The target is 3-deoxy-8-phosphooctulonate synthase from Bacteroidota.

Target sequence: MELNGFFLISGPCVIESEKLCMEIAERLCSLTAKYDLPLIFKSSYRKENRTRVDSFTGIGDRNGLEILQTIKQYYGIRVTTDVHTPNEALMAAEYGIDIIQIPAFLCRQTSLLKAAAQTGKMVNVKKGQFLAPDQMRFVVEKLLQFGATKDKIILTERGTQFGYSDLIFDVRSIPKMKKLGVPVVLDITHSLQIPNQERGIAGGEPELIGSMAAAGVACGVDGIFVETHPRPQEALSDGSNMLNLSKMEDLIRTIIALRQTYISIHKETNISFK

Starting binder: DDELLEEFIDEFGIDVDEISVEDFIELAFVFLGFDEDDGDDLRKFMEVIEYFGDQDDDFDIEEVFSKILKLR

Structure prediction before any mutation:
């Protein structure tokens, strides 16, 4: 009620093990239940599955999708993962993935969008860092042409290229993409990524994650995407960019309070600056 | 590298006779491990799009793939 369809997409960057994924899922489910915040669990299975494990073991390549399926069944939550080829979209759907995420570099790829739409699953398309927000209308139109309906499409803002090797949050992207009639999510972790990750000072600015979340909620995002890990310094991928799981409750409290304020303001004032 | 190019084509199911140069570039960057979250990799992507998108009357998949591979 109070959140008007607002939701959280969260989880570790990559699936490291079933034990770790279950630890994270347990905490996220507990926190989101406490605050009545819908949760979608996200983790990438691709890096382990695409290292030639399928050609070497076969069984190892499928472990990630099976882990996500187990989390879905055990906690009764929806799960999401990114895919890179039409066959990966089909396989993810077969393993019960609820939301097929399209990577930002591939957001225009017709064959991938078609395969994702034809699974009948929800599709979350990350906006390419090189696209103007209005260009995402063509992505939505392709998905609709291939059989998706607007209630099955999510668009995710994840930072816009600015100058040499930097990303900014183009706040205009939120209202512009919302005009397309689909939910819009802000990825607050990847939007803060700074190029040249070998320099720890320039590699990430986690102190800004609260400011990024606040900006997104104020602009009217329908959800927040945030990657998290209980021990980021031990993570196998993107450790410096993930939110420490110990900080997740503070983030959830912040975005909920801001979302309630956003709803209150827009319900009671009917302000237009046109 | 012919072997790597064949693997790329097979993995993404590319129809070499029908694919646009822009689509080929996008897929090649992902296949070759460029990180969409890396500003340098994004800059390289934009440079390749500009190089082949405006001035190339022909699309040579081996030439485009080789150029991208050299950026790794």
């Amino acid at each position: 009620m109070e959140l008007n369809g607002f939701f959280l997409i969260s989880g570790p960057c990559v699936i490291e093990s079933e034990k770790l994924c279950m630890e994270i899922a347990e905490r996220l489910c507990s926190l989101t239940a406490k605050y009545d915040l819908p949760l979608i669990f996200k983790s990438s299975y691709r890096k382990e599955n695409r290292t030639r494990v399928d050609s070497f073991t076969g069984i190892g390549d499928r472990n990630g999708l099976e882990i996500l399926q187990t989390i879905k069944q055990y906690y009764g939550i929806r799960v999401t993962t990114d895919v890179h080829t039409p066959n990966e979209a089909l396989m993810a759907a077969e393993y019960g993935i609820d939301i097929i995420q399209i990577p930002a570099f591939l957001c225009r790829q017709t064959s991938l969008l078609k395969a994702a739409a034809q699974t009948g699953k929800m599709v979350n398309v990350k906006k390419g860092q090189f696209l103007a927000p209005d260009q995402m209308r063509f992505v939505v139109e392709k998905l609709l042409q291939f059989g998706a309906t607007k209630d099955k499409i999510i668009l995710t803002e994840r930072g816009t290229q600015f100058g040499y090797s930097d990303l900014i949050f183009d706040v205009r992207s939120i209202p512009k993409m919302k005009k397309l009639g689909v939910p819009v999510v802000l990825d607050i972790t990847h939007s803060l990524q700074i190029p040249n990750q070998e320099r720890g000072i320039a590699g990430g600015e986690p102190e800004l994650i609260g400011s990024m979340a606040a900006a997104g909620v104020a602009c009217g995002v329908d959800g927040i995407f945030v990657e998290t890990h209980p021990r980021p310094q031990e993570a196998l991928s993107d450790g410096s960019n993930m939110l420490n799981l110990s900080k997740m409750e503070d983030l959830i409290r912040t975005i909920i309070a801001l979302r309630q304020t956003y709803i209150s303001i827009h319900k009671e004032t009917n302000i237009s600056f046109k | 590298d012919d072997e790597l190019l064949e693997e790329f084509i097979d993995e993404f199911g590319i129809d070499v006779d029908e694919i646009s140069v822009e689509d080929f570039i996008e897929l090649a960057f992902v296949f070759l491990g460029f990180d969409e979250d890396d500003g340098d990799d994004l800059r390289k992507f934009m440079e390749v799009i500009e190089y082949f998108g405006d001035q190339d009357d022909d699309f040579d998949i081996e030439e485009v793939f080789s150029k991208i591979l050299k950026l790794r």

All structures and binding effects here are model predictions, so experiments could show something different.

## Variant 1: E11A

E11A scores above the starting binder and becomes the working design. In helix 1, E11 lies against target R50 and forms a salt bridge with it, whereas alanine makes no lasting contact. The bridge is evidently dispensable, though its loss does not explain the gain.

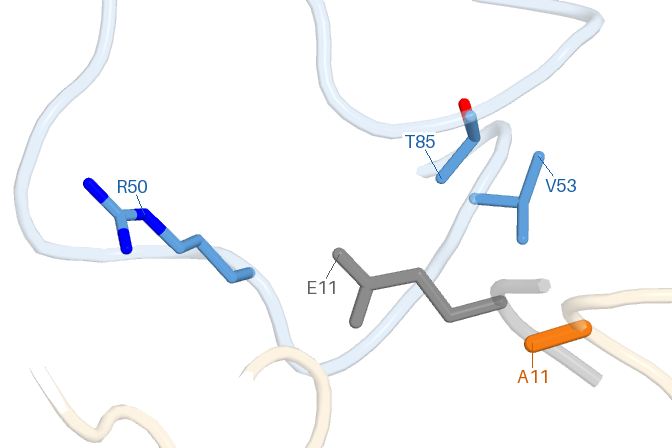
E11A near target R50, V53 and T85, with the old side chain gray, the new one orange and target residues blue. In every panel, a dashed line is a polar contact in that particular model; a bond that most other predictions lack is treated as absent in the text.

## Variant 2: E7Y+L27F+V30L

E7Y+L27F+V30L underperforms badly in silico and is dropped. Beforehand, E7 pairs with target R52, while in helix 2, L27 meets Q109 and V30 meets H84, F105 and L106. The variant cannot be placed reliably on the target. Larger side chains may crowd helix 2, but the lost charge pair could also matter.

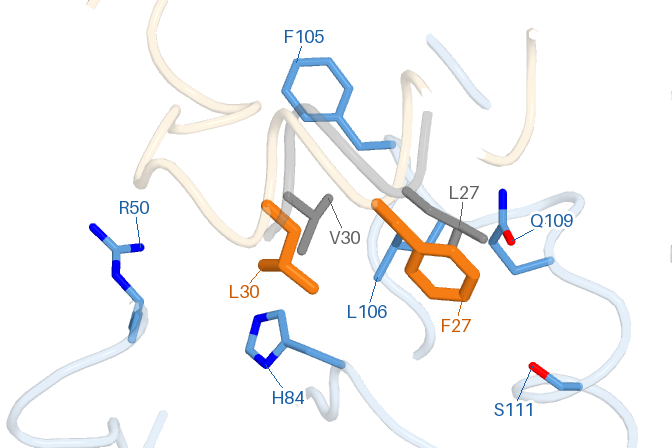
V30L and L27F with target H84, F105, L106 and Q109.

## Variant 3: I49E

I49E is computed to be unfavorable, so isoleucine stays. This helix 3 position goes from no stable contact to a salt bridge with target R108, and the binder's D23 backbone gains a hydrogen bond to Q109. Both look helpful, leaving the decline unexplained.

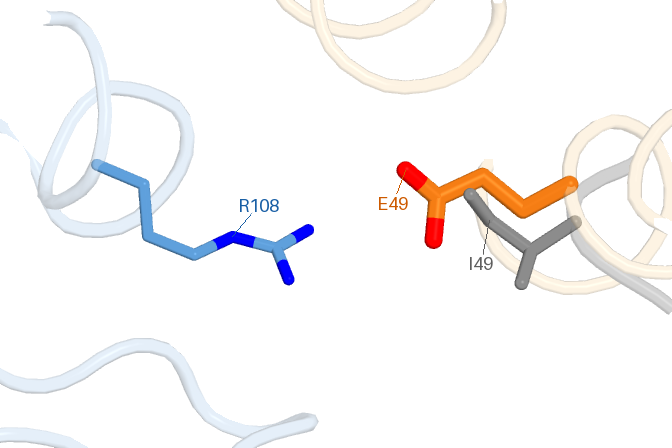
I49E beside target R108.

## Variant 4: G13Q

G13Q scores level with the working design and is not kept. Neither side of this loop substitution engages the target steadily. Elsewhere, binder E36 gains a salt bridge to target R158 while binder D37 loses its backbone hydrogen bond to Q193, changes that may offset each other.

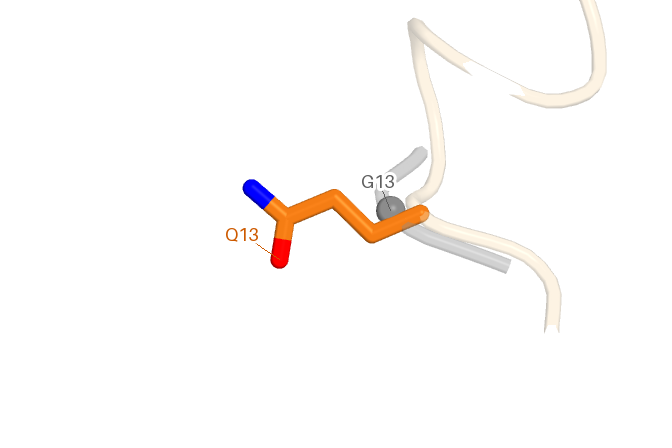
G13Q, with no target residue close enough to draw.

## Variant 5: Y51K

With Y51K, the binder is less likely to bind, by the model, and tyrosine is retained. Neither residue at this helix 3 position holds a target contact, so any cost is presumably indirect, perhaps through the binder's own fold.

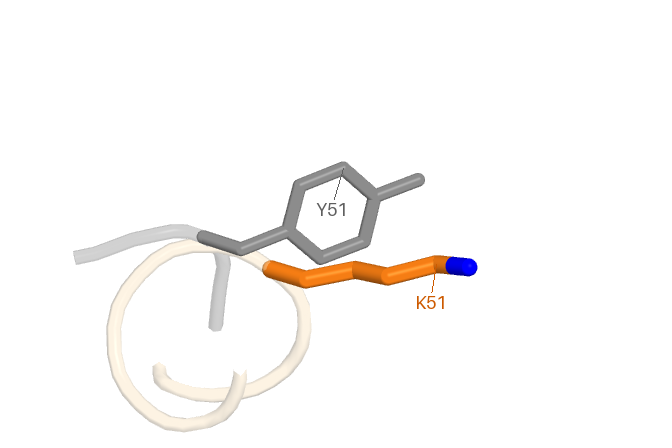
Y51K, with no target residue near enough to show.

## Variant 6: G39P+L42V+F45L

G39P+L42V+F45L is computed to be about neutral and is set aside. All sit in helix 3. G39 only grazes the target, while proline rests against S165. V42 keeps leucine's contacts with F105 and Q129 and adds Q161, and L45 meets F105 and F130 as phenylalanine does. Together, the smaller hydrophobic residues seem able to cover this aromatic patch.

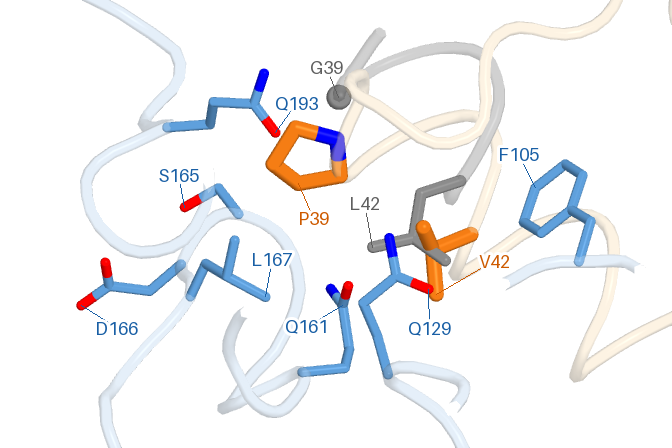
L42V and G39P with target F105, Q129, Q161 and S165.

## Variant 7: A11W+E26S+D37Q

A11W+E26S+D37Q scores far below the working design and is discarded. W11 reaches target V53. In helix 2, S26 hydrogen bonds to the F105 backbone but gives up glutamate's links to R108, Q109 and F130. In the loop, Q37 hydrogen bonds to K47 but lacks aspartate's salt bridges with K47 and R158. Removing acids from these basic surroundings is a plausible cause, though no mutation is isolated.

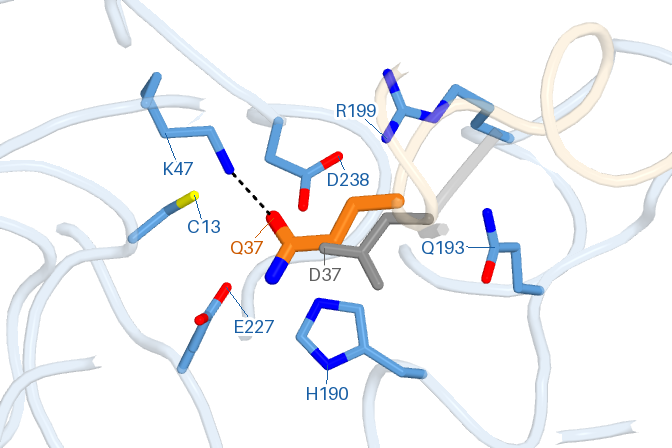
D37Q among target K47, H190, Q193 and D238.

## Variant 8: L27A+G39P+F45L

L27A+G39P+F45L outperforms by a wide margin in silico and is the new working design. A27 only brushes target L106 and Q109, where leucine presses against Q109. P39 now rests on P195, and L45 preserves the F105 and F130 contacts. Binder F12 also gains contact with L106 and a backbone hydrogen bond to S111.

Compared with variant 6, this one has alanine at 27 and retains leucine at 42, and either could account for the difference. A smaller residue 27 may let the neighboring helices settle closer to the target.

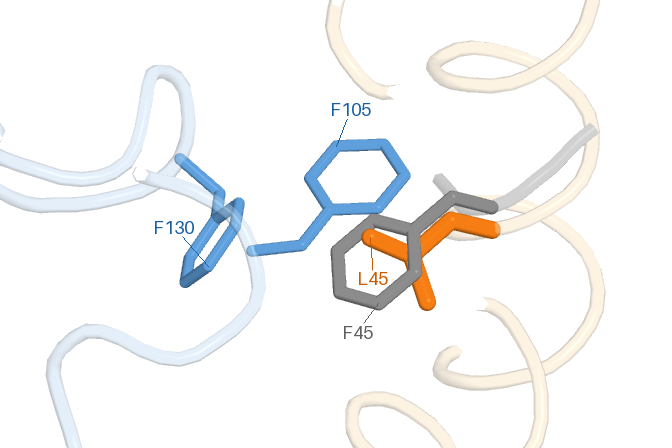
F45L against target F105 and F130.

## Variant 9: L42I

L42I scores below the working design, so leucine remains. Isoleucine still touches target F105, Q129 and Q161 and adds L167, but binder D23 loses a salt bridge with R108 and D37 a hydrogen bond to H190. Branching next to the backbone may shift helix 3, which would also fit the absence of a gain in the L42V combination.

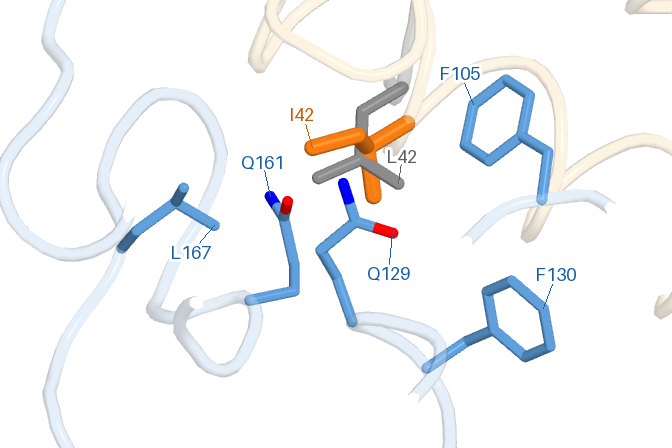
L42I with target F105, Q129, Q161 and L167.

## Variant 10: A11K+I49E

The model finds A11K+I49E more likely to bind, and both mutations are carried forward. K11 lies against target T85, which alanine barely reaches, despite a nearby positive charge on target R46. Binder E49 again bridges to R108. Since I49E alone is unfavorable on the earlier background, the gain could come from the lysine, the pairing or the intervening mutations.

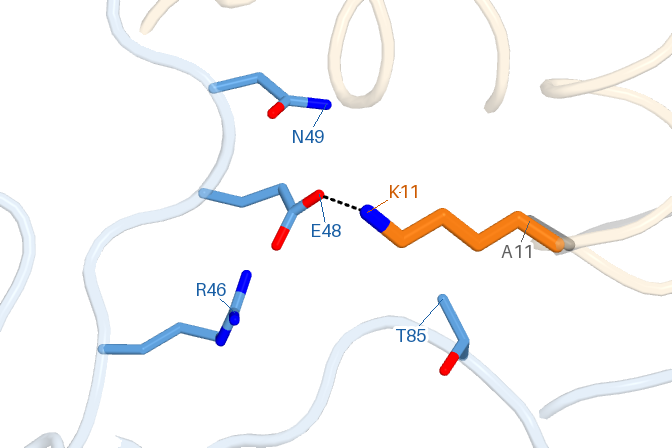
A11K near target R46, E48, N49 and T85.

## Variant 11: I19A

I19A makes no clear difference in silico and is not adopted. The loop isoleucine only skims target Q109 and alanine has no lasting contact, suggesting that this side chain contributes little to the interface.

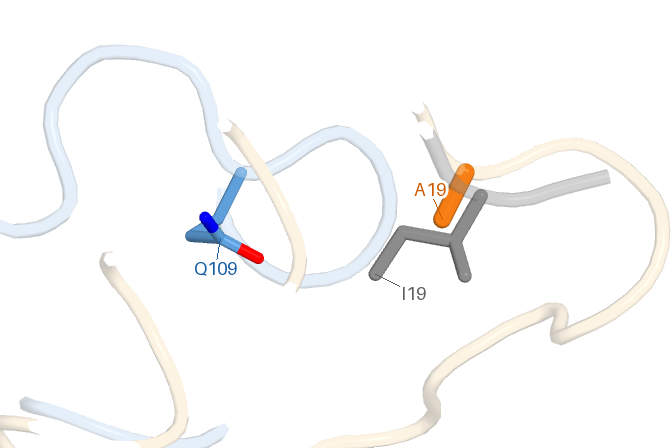
I19A beside target Q109.

## Variant 12: E22T+E26V+E36K

E22T+E26V+E36K is computed to be strongly unfavorable and is rejected. T22 loses a marginal contact with target R108. V26 touches F105 and F130 but cannot replace the R108 salt bridge. In the loop, E36 fits against P103, A104 and F105 and accepts hydrogen bonds from the backbone of the latter two. Lysine's side chain cannot accept these, and it retains only the F105 contact and a backbone bond to Q129. The losses at 26 and 36 are both likely suspects.

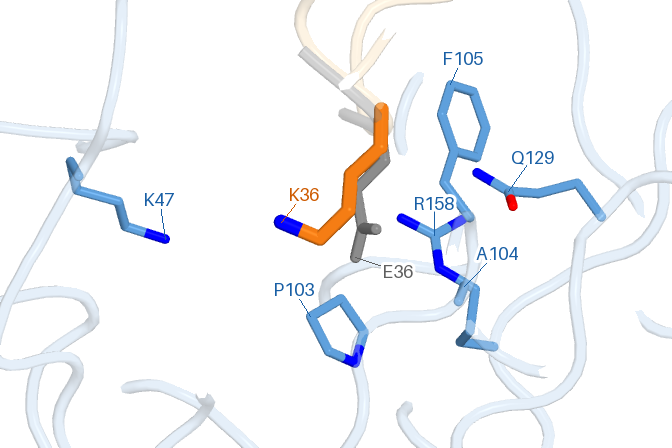
E36K with target P103, A104, F105, Q129 and R158.

## Variant 13: V30L+D35Y+M46Y

V30L+D35Y+M46Y is much less likely to bind, by the model, and the working design stands. L30 meets target F105 and L106, as valine does. Loop residue 35 trades a faint F105 contact for one with K47, and binder Y46 keeps methionine's F130 contact while exchanging Q161 for Y164. These contacts do not explain so large a drop, although every substitution adds bulk and both V30L variants fare poorly.

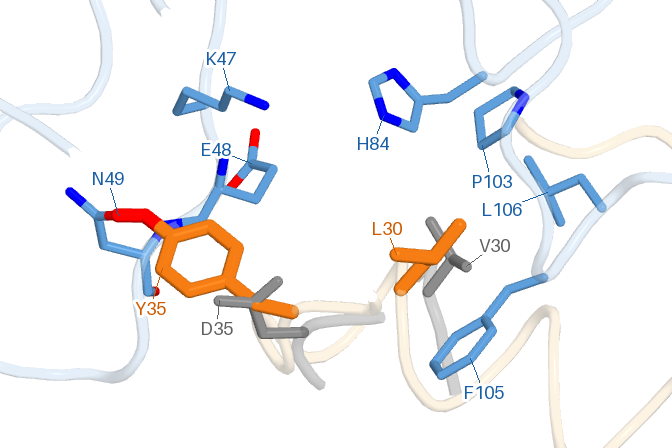
V30L and D35Y with target K47, H84, F105 and L106.

## Variant 14: D35Y+D37Y

D35Y+D37Y underperforms in silico, and both aspartates stay. Y35 reaches target R50 and D238, hydrogen bonding to the latter. Y37 keeps the H190 and Q193 contacts and removes a like-charge encounter with D238, but it merely leans against R158, where aspartate forms a salt bridge. As with D37Q, neutral contacts may be a poor substitute for that charge pair.

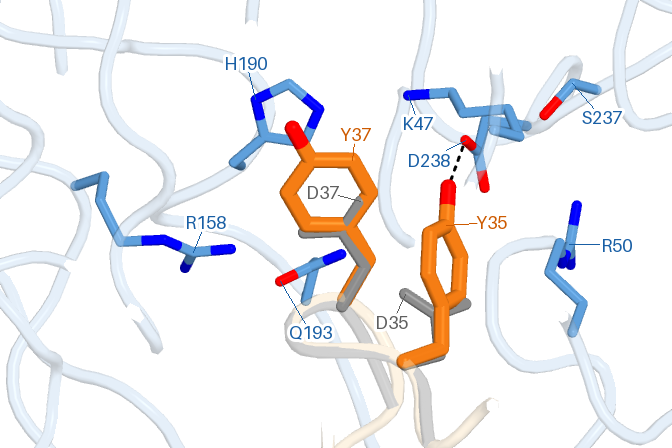
D37Y and D35Y with target R50, R158, H190, Q193 and D238.

## Variant 15: G13E+R43Q+L45Q

G13E+R43Q+L45Q scores far lower than the working design and is not kept. E13 gains contact with target P86, and residue 43 stays peripheral, near Y164. Q45 still touches F105 but loses F130, as does binder E26. A polar amide probably suits this aromatic patch less well than leucine or phenylalanine, though the other mutations may contribute.

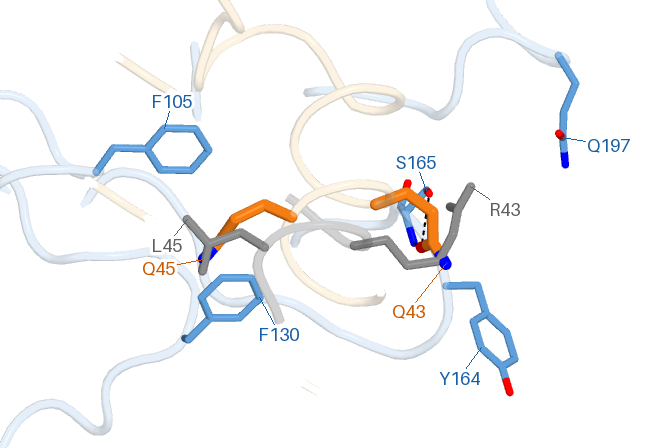
L45Q and R43Q with target F105, F130, Y164 and S165.

## What the predictions favor

The best design overall is variant 10, which differs from the start by E11K+L27A+G39P+F45L+I49E. It scores far above the starting binder, and its interface is predicted with confidence.

Final binder: DDELLEEFIDKFGIDVDEISVEDFIEAAFVFLGFDEDDPDDLRKLMEVEEYFGDQDDDFDIEEVFSKILKLR

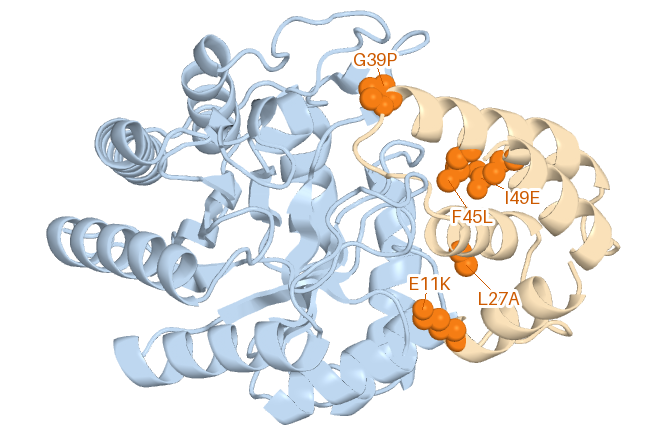
The final complex, with the target pale blue, the binder pale orange and side chains that differ from the start as orange spheres.

The predictions favor moderately sized hydrophobic side chains over target F105, L106 and F130, supplied by binder V30, L42, L45 and M46, with F12 reaching T85 and L106. Around these, they favor acids: E26 facing R108, E36 at the A104 and F105 backbone, and D37 facing R158. The best design also has a small residue at 27, proline at 39 against P195, and K11 together with E49, although these gains all arise in combinations.

Things to avoid are isoleucine at 42, lysine at 51 and, on the evidence of grouped mutations, extra bulk at 27, 30, 35 or 46, a polar residue at 45, and loss of the acids at 26, 36 or 37. A salt bridge is no guarantee of better predicted binding, as removing one at 11 helps, while adding one at 49 hurts when tried alone.